A nanobody against a helical site on a Bradyrhizobium protein

A glycine sits in the middle of this site, leaving a bare stretch of helix with leucines beside it and charged residues farther out. The target is a syntaxin N-terminal domain-containing protein from Bradyrhizobium, possibly just one domain of it. All structures and binding changes here are a computational model's predictions, not observations.

Target: MTELEVIAKNILGLKQLLRVAWEDLGSTHLGLSERREIRSQMRRAAADLHHALQDFQDEHDRLRKLHAEKCEKEAPRRVKLRLVD

Starting nanobody: QVQLVESGGSLVQPGGSLRLSCAASGRTSRINTMGWFRQAPGKEREFVAAINWNVGYTNYADSAKGRFTLSRDNTKNTVYLQMNSLKPDDTAVYYCAASRVYLNDDNPDDYDYWGQGTQVTVSS

Co-folded model of the target and the binder:
Amino acid sequence: MTELEVIAKNILGLKQLLRVAWEDLGSTHLGLSERREIRSQMRRAAADLHHALQDFQDEHDRLRKLHAEKCEKEAPRRVKLRLVD
Amino acid sequence: QVQLVESGGSLVQPGGSLRLSCAASGRTSRINTMGWFRQAPGKEREFVAAINWNVGYTNYADSAKGRFTLSRDNTKNTVYLQMNSLKPDDTAVYYCAASRVYLNDDNPDDYDYWGQGTQVTVSS
């Protein structure tokens, strides 16, 4: 699995976790202590999701830069006079 | 690299309790799920419980619900499986497992790292 694929799977897992936690809050009679714990878990999951989305963007940008550097080393010379019509 | 070391496996009587520990070491910052599987002789490895590390949310197999409790100690990179009301059917080698991914399933193929296992025997 690539690093980008790992990050993507984590984003999906966190979204699923948030969905399940929302369902738990709505499906049973809960005391204040249990409600506080589930809400705390959801806040931590949302923070992790925010970080994972940033990590996805960072890894995507890293791969784009590596691709651009490879293309510069292999790119043919630009021929500007032939492109003007 | 991550290393997982289980401890706490023992012989106990039916109805007894036992606490398993799994300590993670090495490059643990990338671990997002830790859990327990078990394997009885002649059977396939079976999911027991998992915790999503930083979040603390837990998932249990139906056979574990109400009897087993999974918890974590973030200061020691350790998870604990408290097993109560033990039955002979709980006899197995218990394996700690970890993944780089937040997991919501019971598939052992989704776990990247495994411990050597600790034997739990429930017998009169």

Numbering runs sequentially along each chain, with no antibody scheme. The glycine is the target's G13. From CDR3, the binder's Y102 lies across target N10, G13 and L14 and hydrogen bonds to N10 and D48. From CDR2, binder N52, V55 and Y57 gather around target L17, while R30 of CDR1 forms a salt bridge with target E3. Each mutant is made from the running best and compared with it, and substitutions always refer to the binder.

N52P, G56L and Y102K together give a much worse predicted binder. The model cannot place it reliably. Originally N52 touches target L17, the G56 backbone hydrogen bonds to target Q41, and Y102 covers the glycine. Proline and leucine could strain CDR2, and lysine lacks a ring, but their effects cannot be separated.

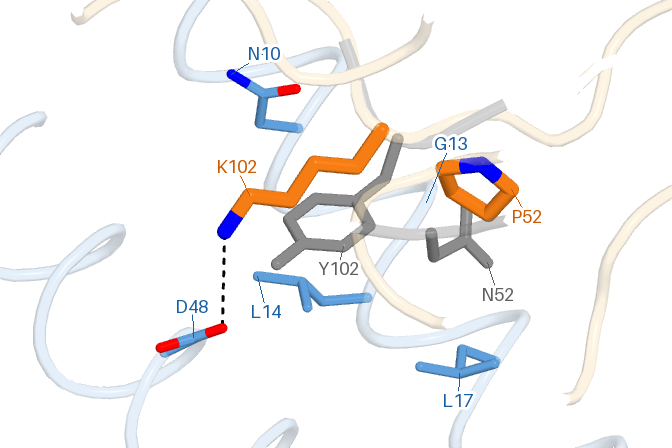
Y102K and N52P near target N10, G13, L14, L17 and D48, with old side chains gray, new ones orange and target residues blue. The close-ups each come from a single predicted structure, whose polar contacts are dashed; a bond that most other predictions lack is treated as absent in the text.

For N54T, V55R and Y102R, predicted binding is far lower, again without a trustworthy pose. N54 normally hydrogen bonds to target R44 and D48, and V55 nestles among target L17, Q41 and A45. An arginine there would be bulky and close to the positive R44, though any of the three changes could be responsible.

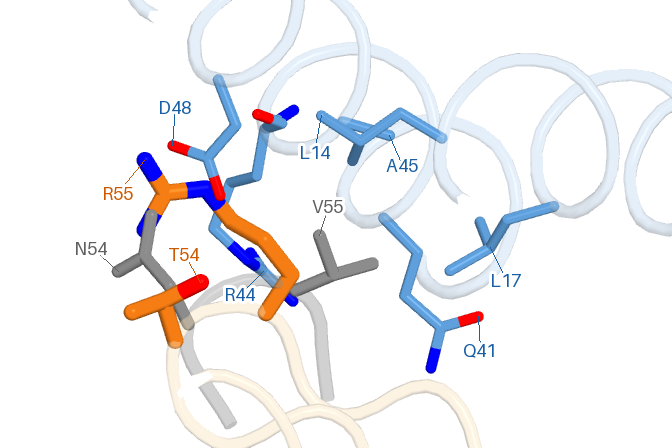
V55R and N54T, laid onto the earlier design's pose, near target L17, Q41, R44, A45 and D48.

Applied to the running best, N52I is predicted to disfavor binding. Isoleucine touches target L17 as asparagine did, and Y102 gains contact with target D48. However, N54 loses its backbone hydrogen bond to target R44, and Y57 leaves target V20 and A21. The branched side chain may nudge its CDR2 neighbors out of place.

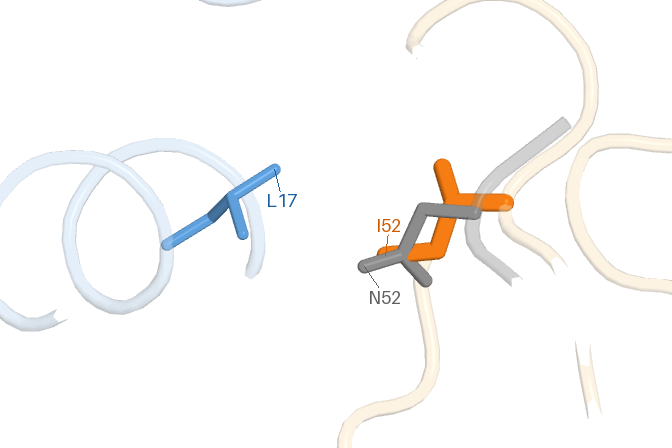
N52I beside target L17.

Looking at V55T with Y102N, the computed verdict is unfavorable. Threonine keeps most of valine's contacts, trading target Q41 for R44. Asparagine holds target N10 and L14 but reaches neither G13 nor D48. Binder R100 and N104 also lose hydrogen bonds, and a new salt bridge from binder D110 to target K9 evidently does not compensate.

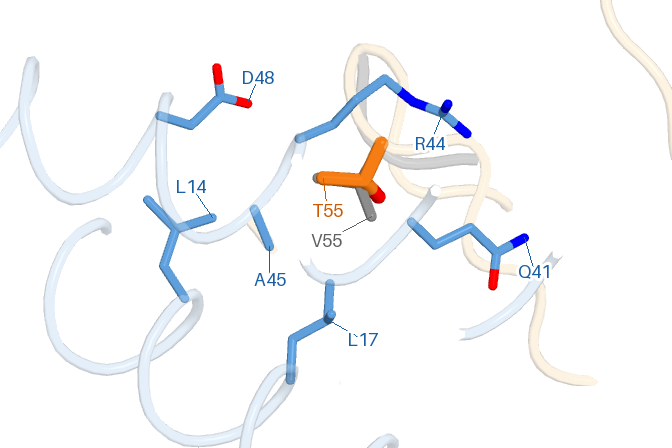
V55T among target L14, L17, Q41, R44, A45 and D48.

R100I gets a favorable call from the model and becomes the running best. Both side chains rest against target V6, and the backbone hydrogen bond to target N10 persists. The contacts therefore don't explain the gain, although a compact hydrophobe plausibly suits a valine better than a charged arginine does.

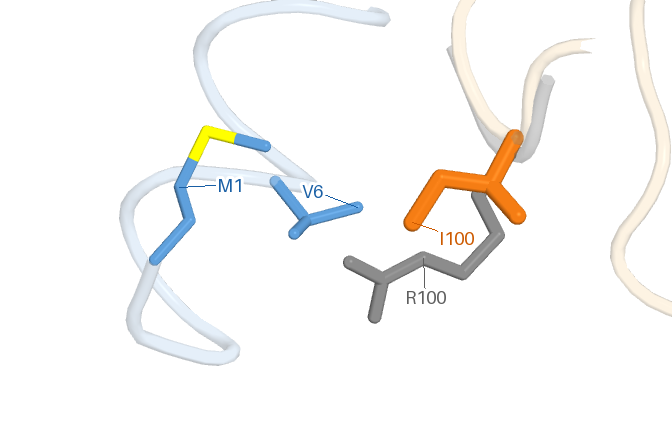
R100I near target M1 and V6.

S29F makes essentially no change in predicted binding and is not kept. Neither serine nor phenylalanine at this CDR1 position has a lasting contact with the target.

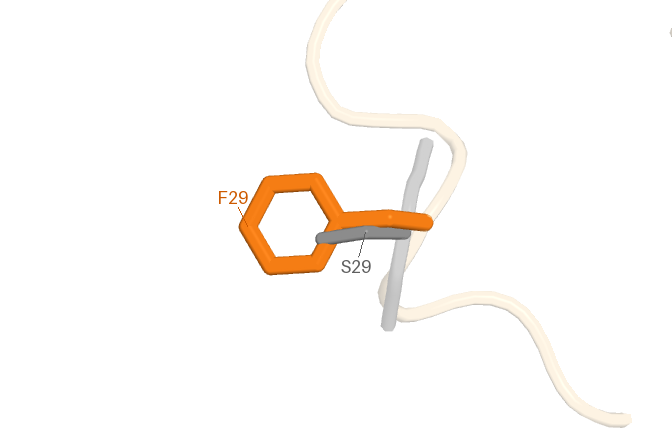
S29F, with no target residue close enough to draw.

For Y102D, computed binding is far lower, and no reliable pose emerges. Aspartate would remove the ring lying over target G13 and L14, and bring a negative charge toward target D48, where tyrosine offers a hydrogen bond.

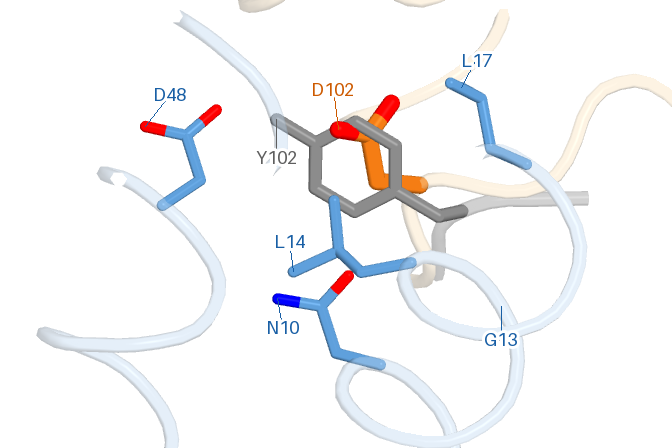
Y102D near target N10, G13, L14, L17 and D48.

Applied to the running best, Y102S strongly disfavors binding in the model, which again cannot settle the complex. Serine is neutral, so charge repulsion is not needed for such a loss. It has a hydroxyl but presumably lacks the reach to span target G13 and D48.

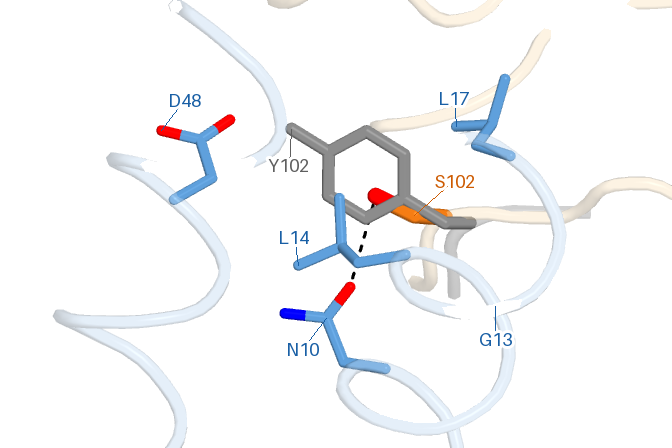
Y102S near target N10, G13, L14, L17 and D48.

Looking at V55Y, the predicted verdict is strongly unfavorable, with no dependable pose. Valine fits between target L17, Q41 and A45, with its backbone bonded to R44. That niche is probably too tight for an aromatic ring.

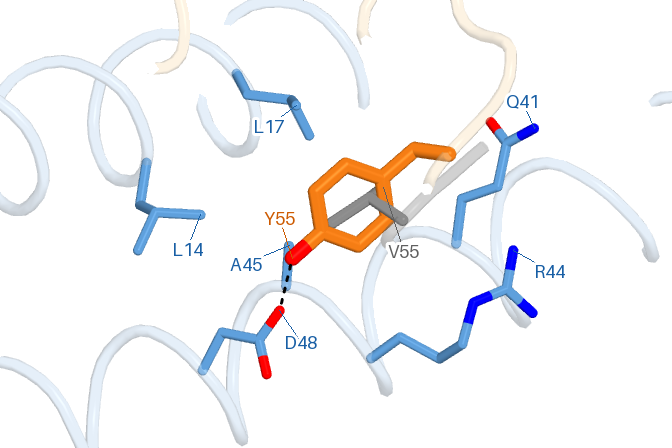
V55Y near target L17, Q41, R44 and A45.

N104D is evaluated next, and the model's call is unfavorable. Asparagine hydrogen bonds to the backbone of target G13 and leans on Q16, whereas aspartate only grazes Q16. A carboxylate cannot donate that bond and is probably costly to bury against this uncharged patch.

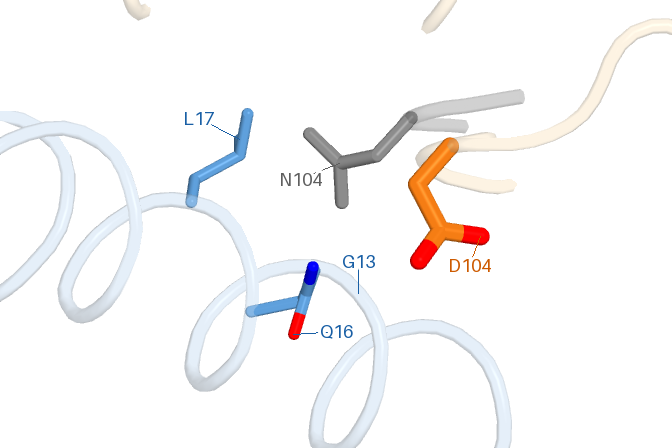
N104D near target G13, Q16 and L17.

I100R with V101T gives a much worse predicted binder that cannot be placed reliably. Arginine merely restores the starting residue, which did support a pose, so suspicion falls on threonine. It puts a hydroxyl where V101 presents a nonpolar surface to target K9 and N10.

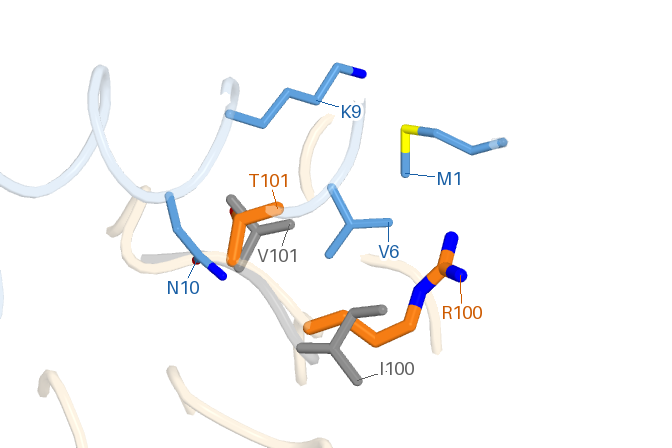
I100R and V101T near target M1, V6, K9 and N10.

For Y57L, predicted binding is far lower. Tyrosine spreads over target L17, V20, A21 and Q41 and hydrogen bonds to D24, while leucine keeps only Q41. Binder V55 also slips off L17, although Y102 now touches it. The broad ring seems necessary to cover this end of the site.

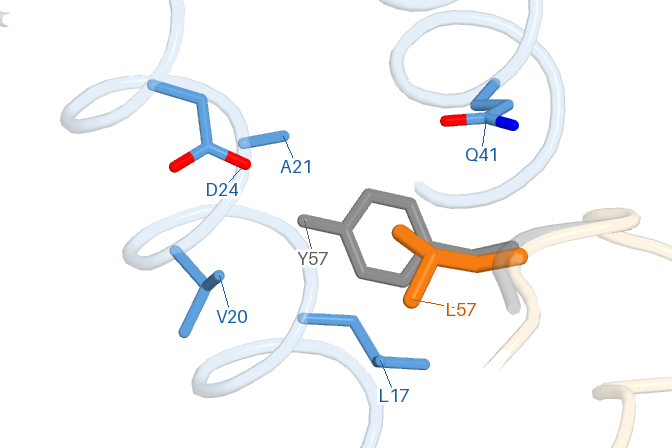
Y57L near target L17, V20, A21, D24 and Q41.

Applied together, N52I and V101L strongly favor binding in the model, and both are carried forward. I52 stays on target L17, and L101 keeps target K9 while exchanging N10 for M1. Y102 gains contact with target D48. Binder N32 loses a hydrogen bond to target N10, and Y57 loses target A21 and D24. Since N52I alone scored worse earlier, the longer leucine is the tempting explanation, but it is never tested alone and the background now includes I100.

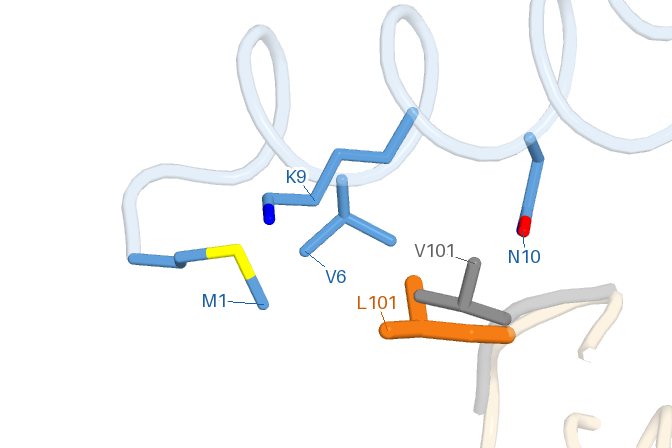
V101L near target M1, V6, K9 and N10.

Looking at L101V with L103Y, the computed verdict is strongly unfavorable. Valine retains target K9 but loses M1. Tyrosine only brushes K9, from a position that had no stable contact, and Y57 drops target V20. This fits a preference for leucine at 101, though the new tyrosine may also do harm.

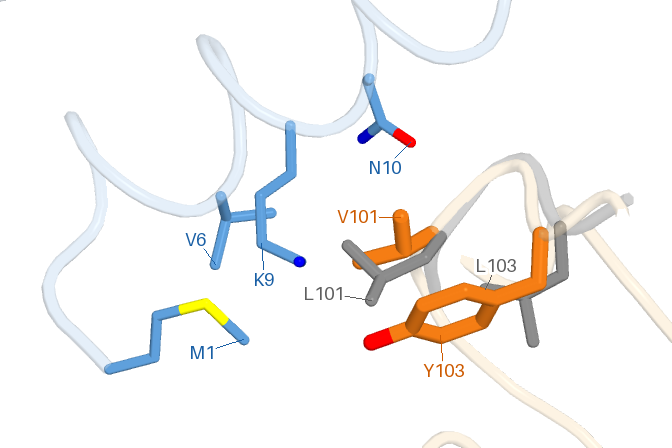
L101V and L103Y near target M1, V6, K9 and N10.

S29F, W53L and N104I draw a favorable call from the model, and all three enter the running best. Positions 29 and 53 make no lasting target contact before or after. N104 by now only skims target V20, whereas isoleucine settles against Q16 and L17. That hydrophobic contact is the likeliest source of the gain, especially as S29F was neutral earlier, but an indirect effect of W53L remains possible.

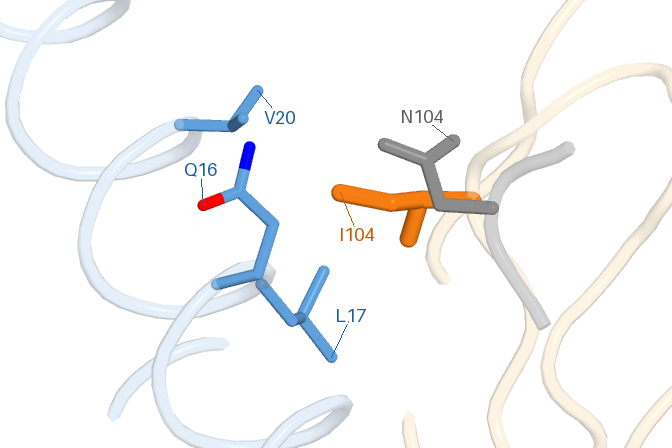
N104I near target Q16, L17 and V20.

Y57T with Y102R gives a much worse predicted binder. Threonine keeps target L17 and hydrogen bonds to Q41 but gives up V20. Arginine bonds to target N10, touches L14 and forms a salt bridge with D48, yet leaves G13 uncovered, and binder I104 loses target Q16. The new polar bonds apparently cannot replace the two rings.

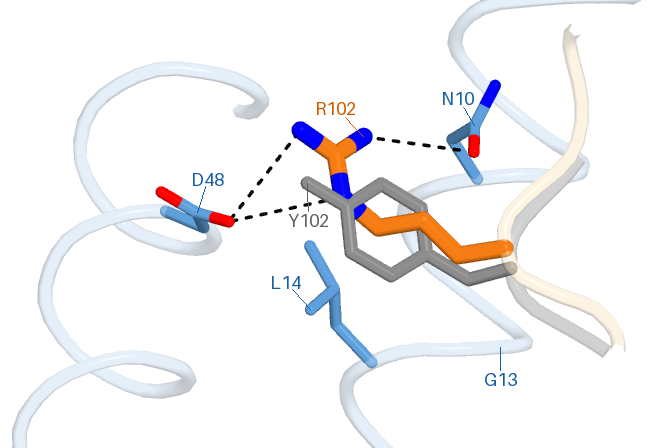
Y102R near target N10, G13, L14 and D48.

For V55K with Y57L, predicted binding is far lower and the pose is unresolved. Both original residues contact target L17. Y57L was already damaging alone, and lysine would add length and positive charge beside target R44.

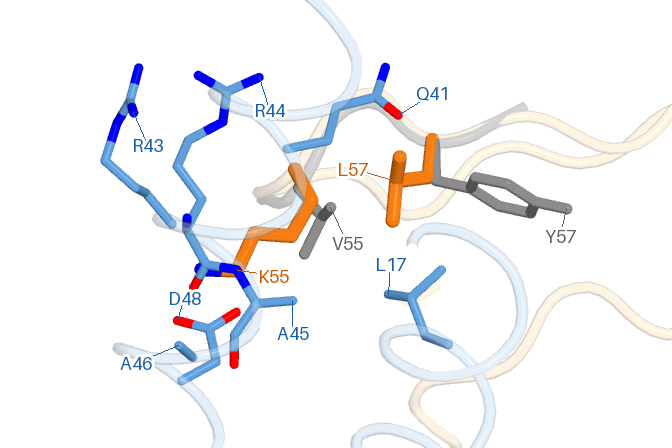
Y57L and V55K, laid onto the earlier design's pose, near target L17, Q41, R44, A45 and D48.

The best design overall carries S29F, N52I, W53L, R100I, V101L and N104I. It is predicted to bind far better than the starting nanobody, with a confidently modelled interface.

Final nanobody: QVQLVESGGSLVQPGGSLRLSCAASGRTFRINTMGWFRQAPGKEREFVAAIILNVGYTNYADSAKGRFTLSRDNTKNTVYLQMNSLKPDDTAVYYCAASILYLIDDNPDDYDYWGQGTQVTVSS

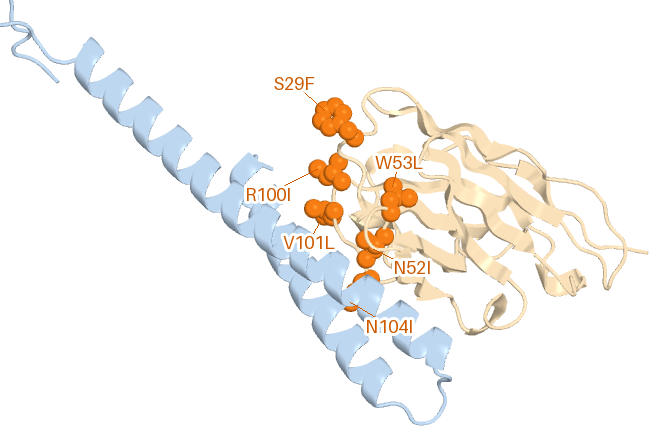
The final complex, with the target pale blue, the binder pale orange and side chains that differ from the start as orange spheres.

The predictions favor a binder that keeps two tyrosines and a valine at its core. Y102 covers target G13 and L14 while bonding to N10 and D48, Y57 covers target L17 and V20, and the small V55 fits between target L17, Q41 and A45. Around these, aliphatic side chains are favored: isoleucine at 100 against target V6 and, on the evidence of combined substitutions, leucine at 101 against K9 and isoleucine at 104 against Q16 and L17. Isoleucine at 52 is supported only in combination. The best design also retains polar links from binder R30 to target E3, N54 to D48, and the backbones of V55 and G56 to R44 and Q41. The predictions argue against giving up either tyrosine, even for a salt bridge, and against bulk or charge at 55, aspartate at 104 and probably a polar residue at 101.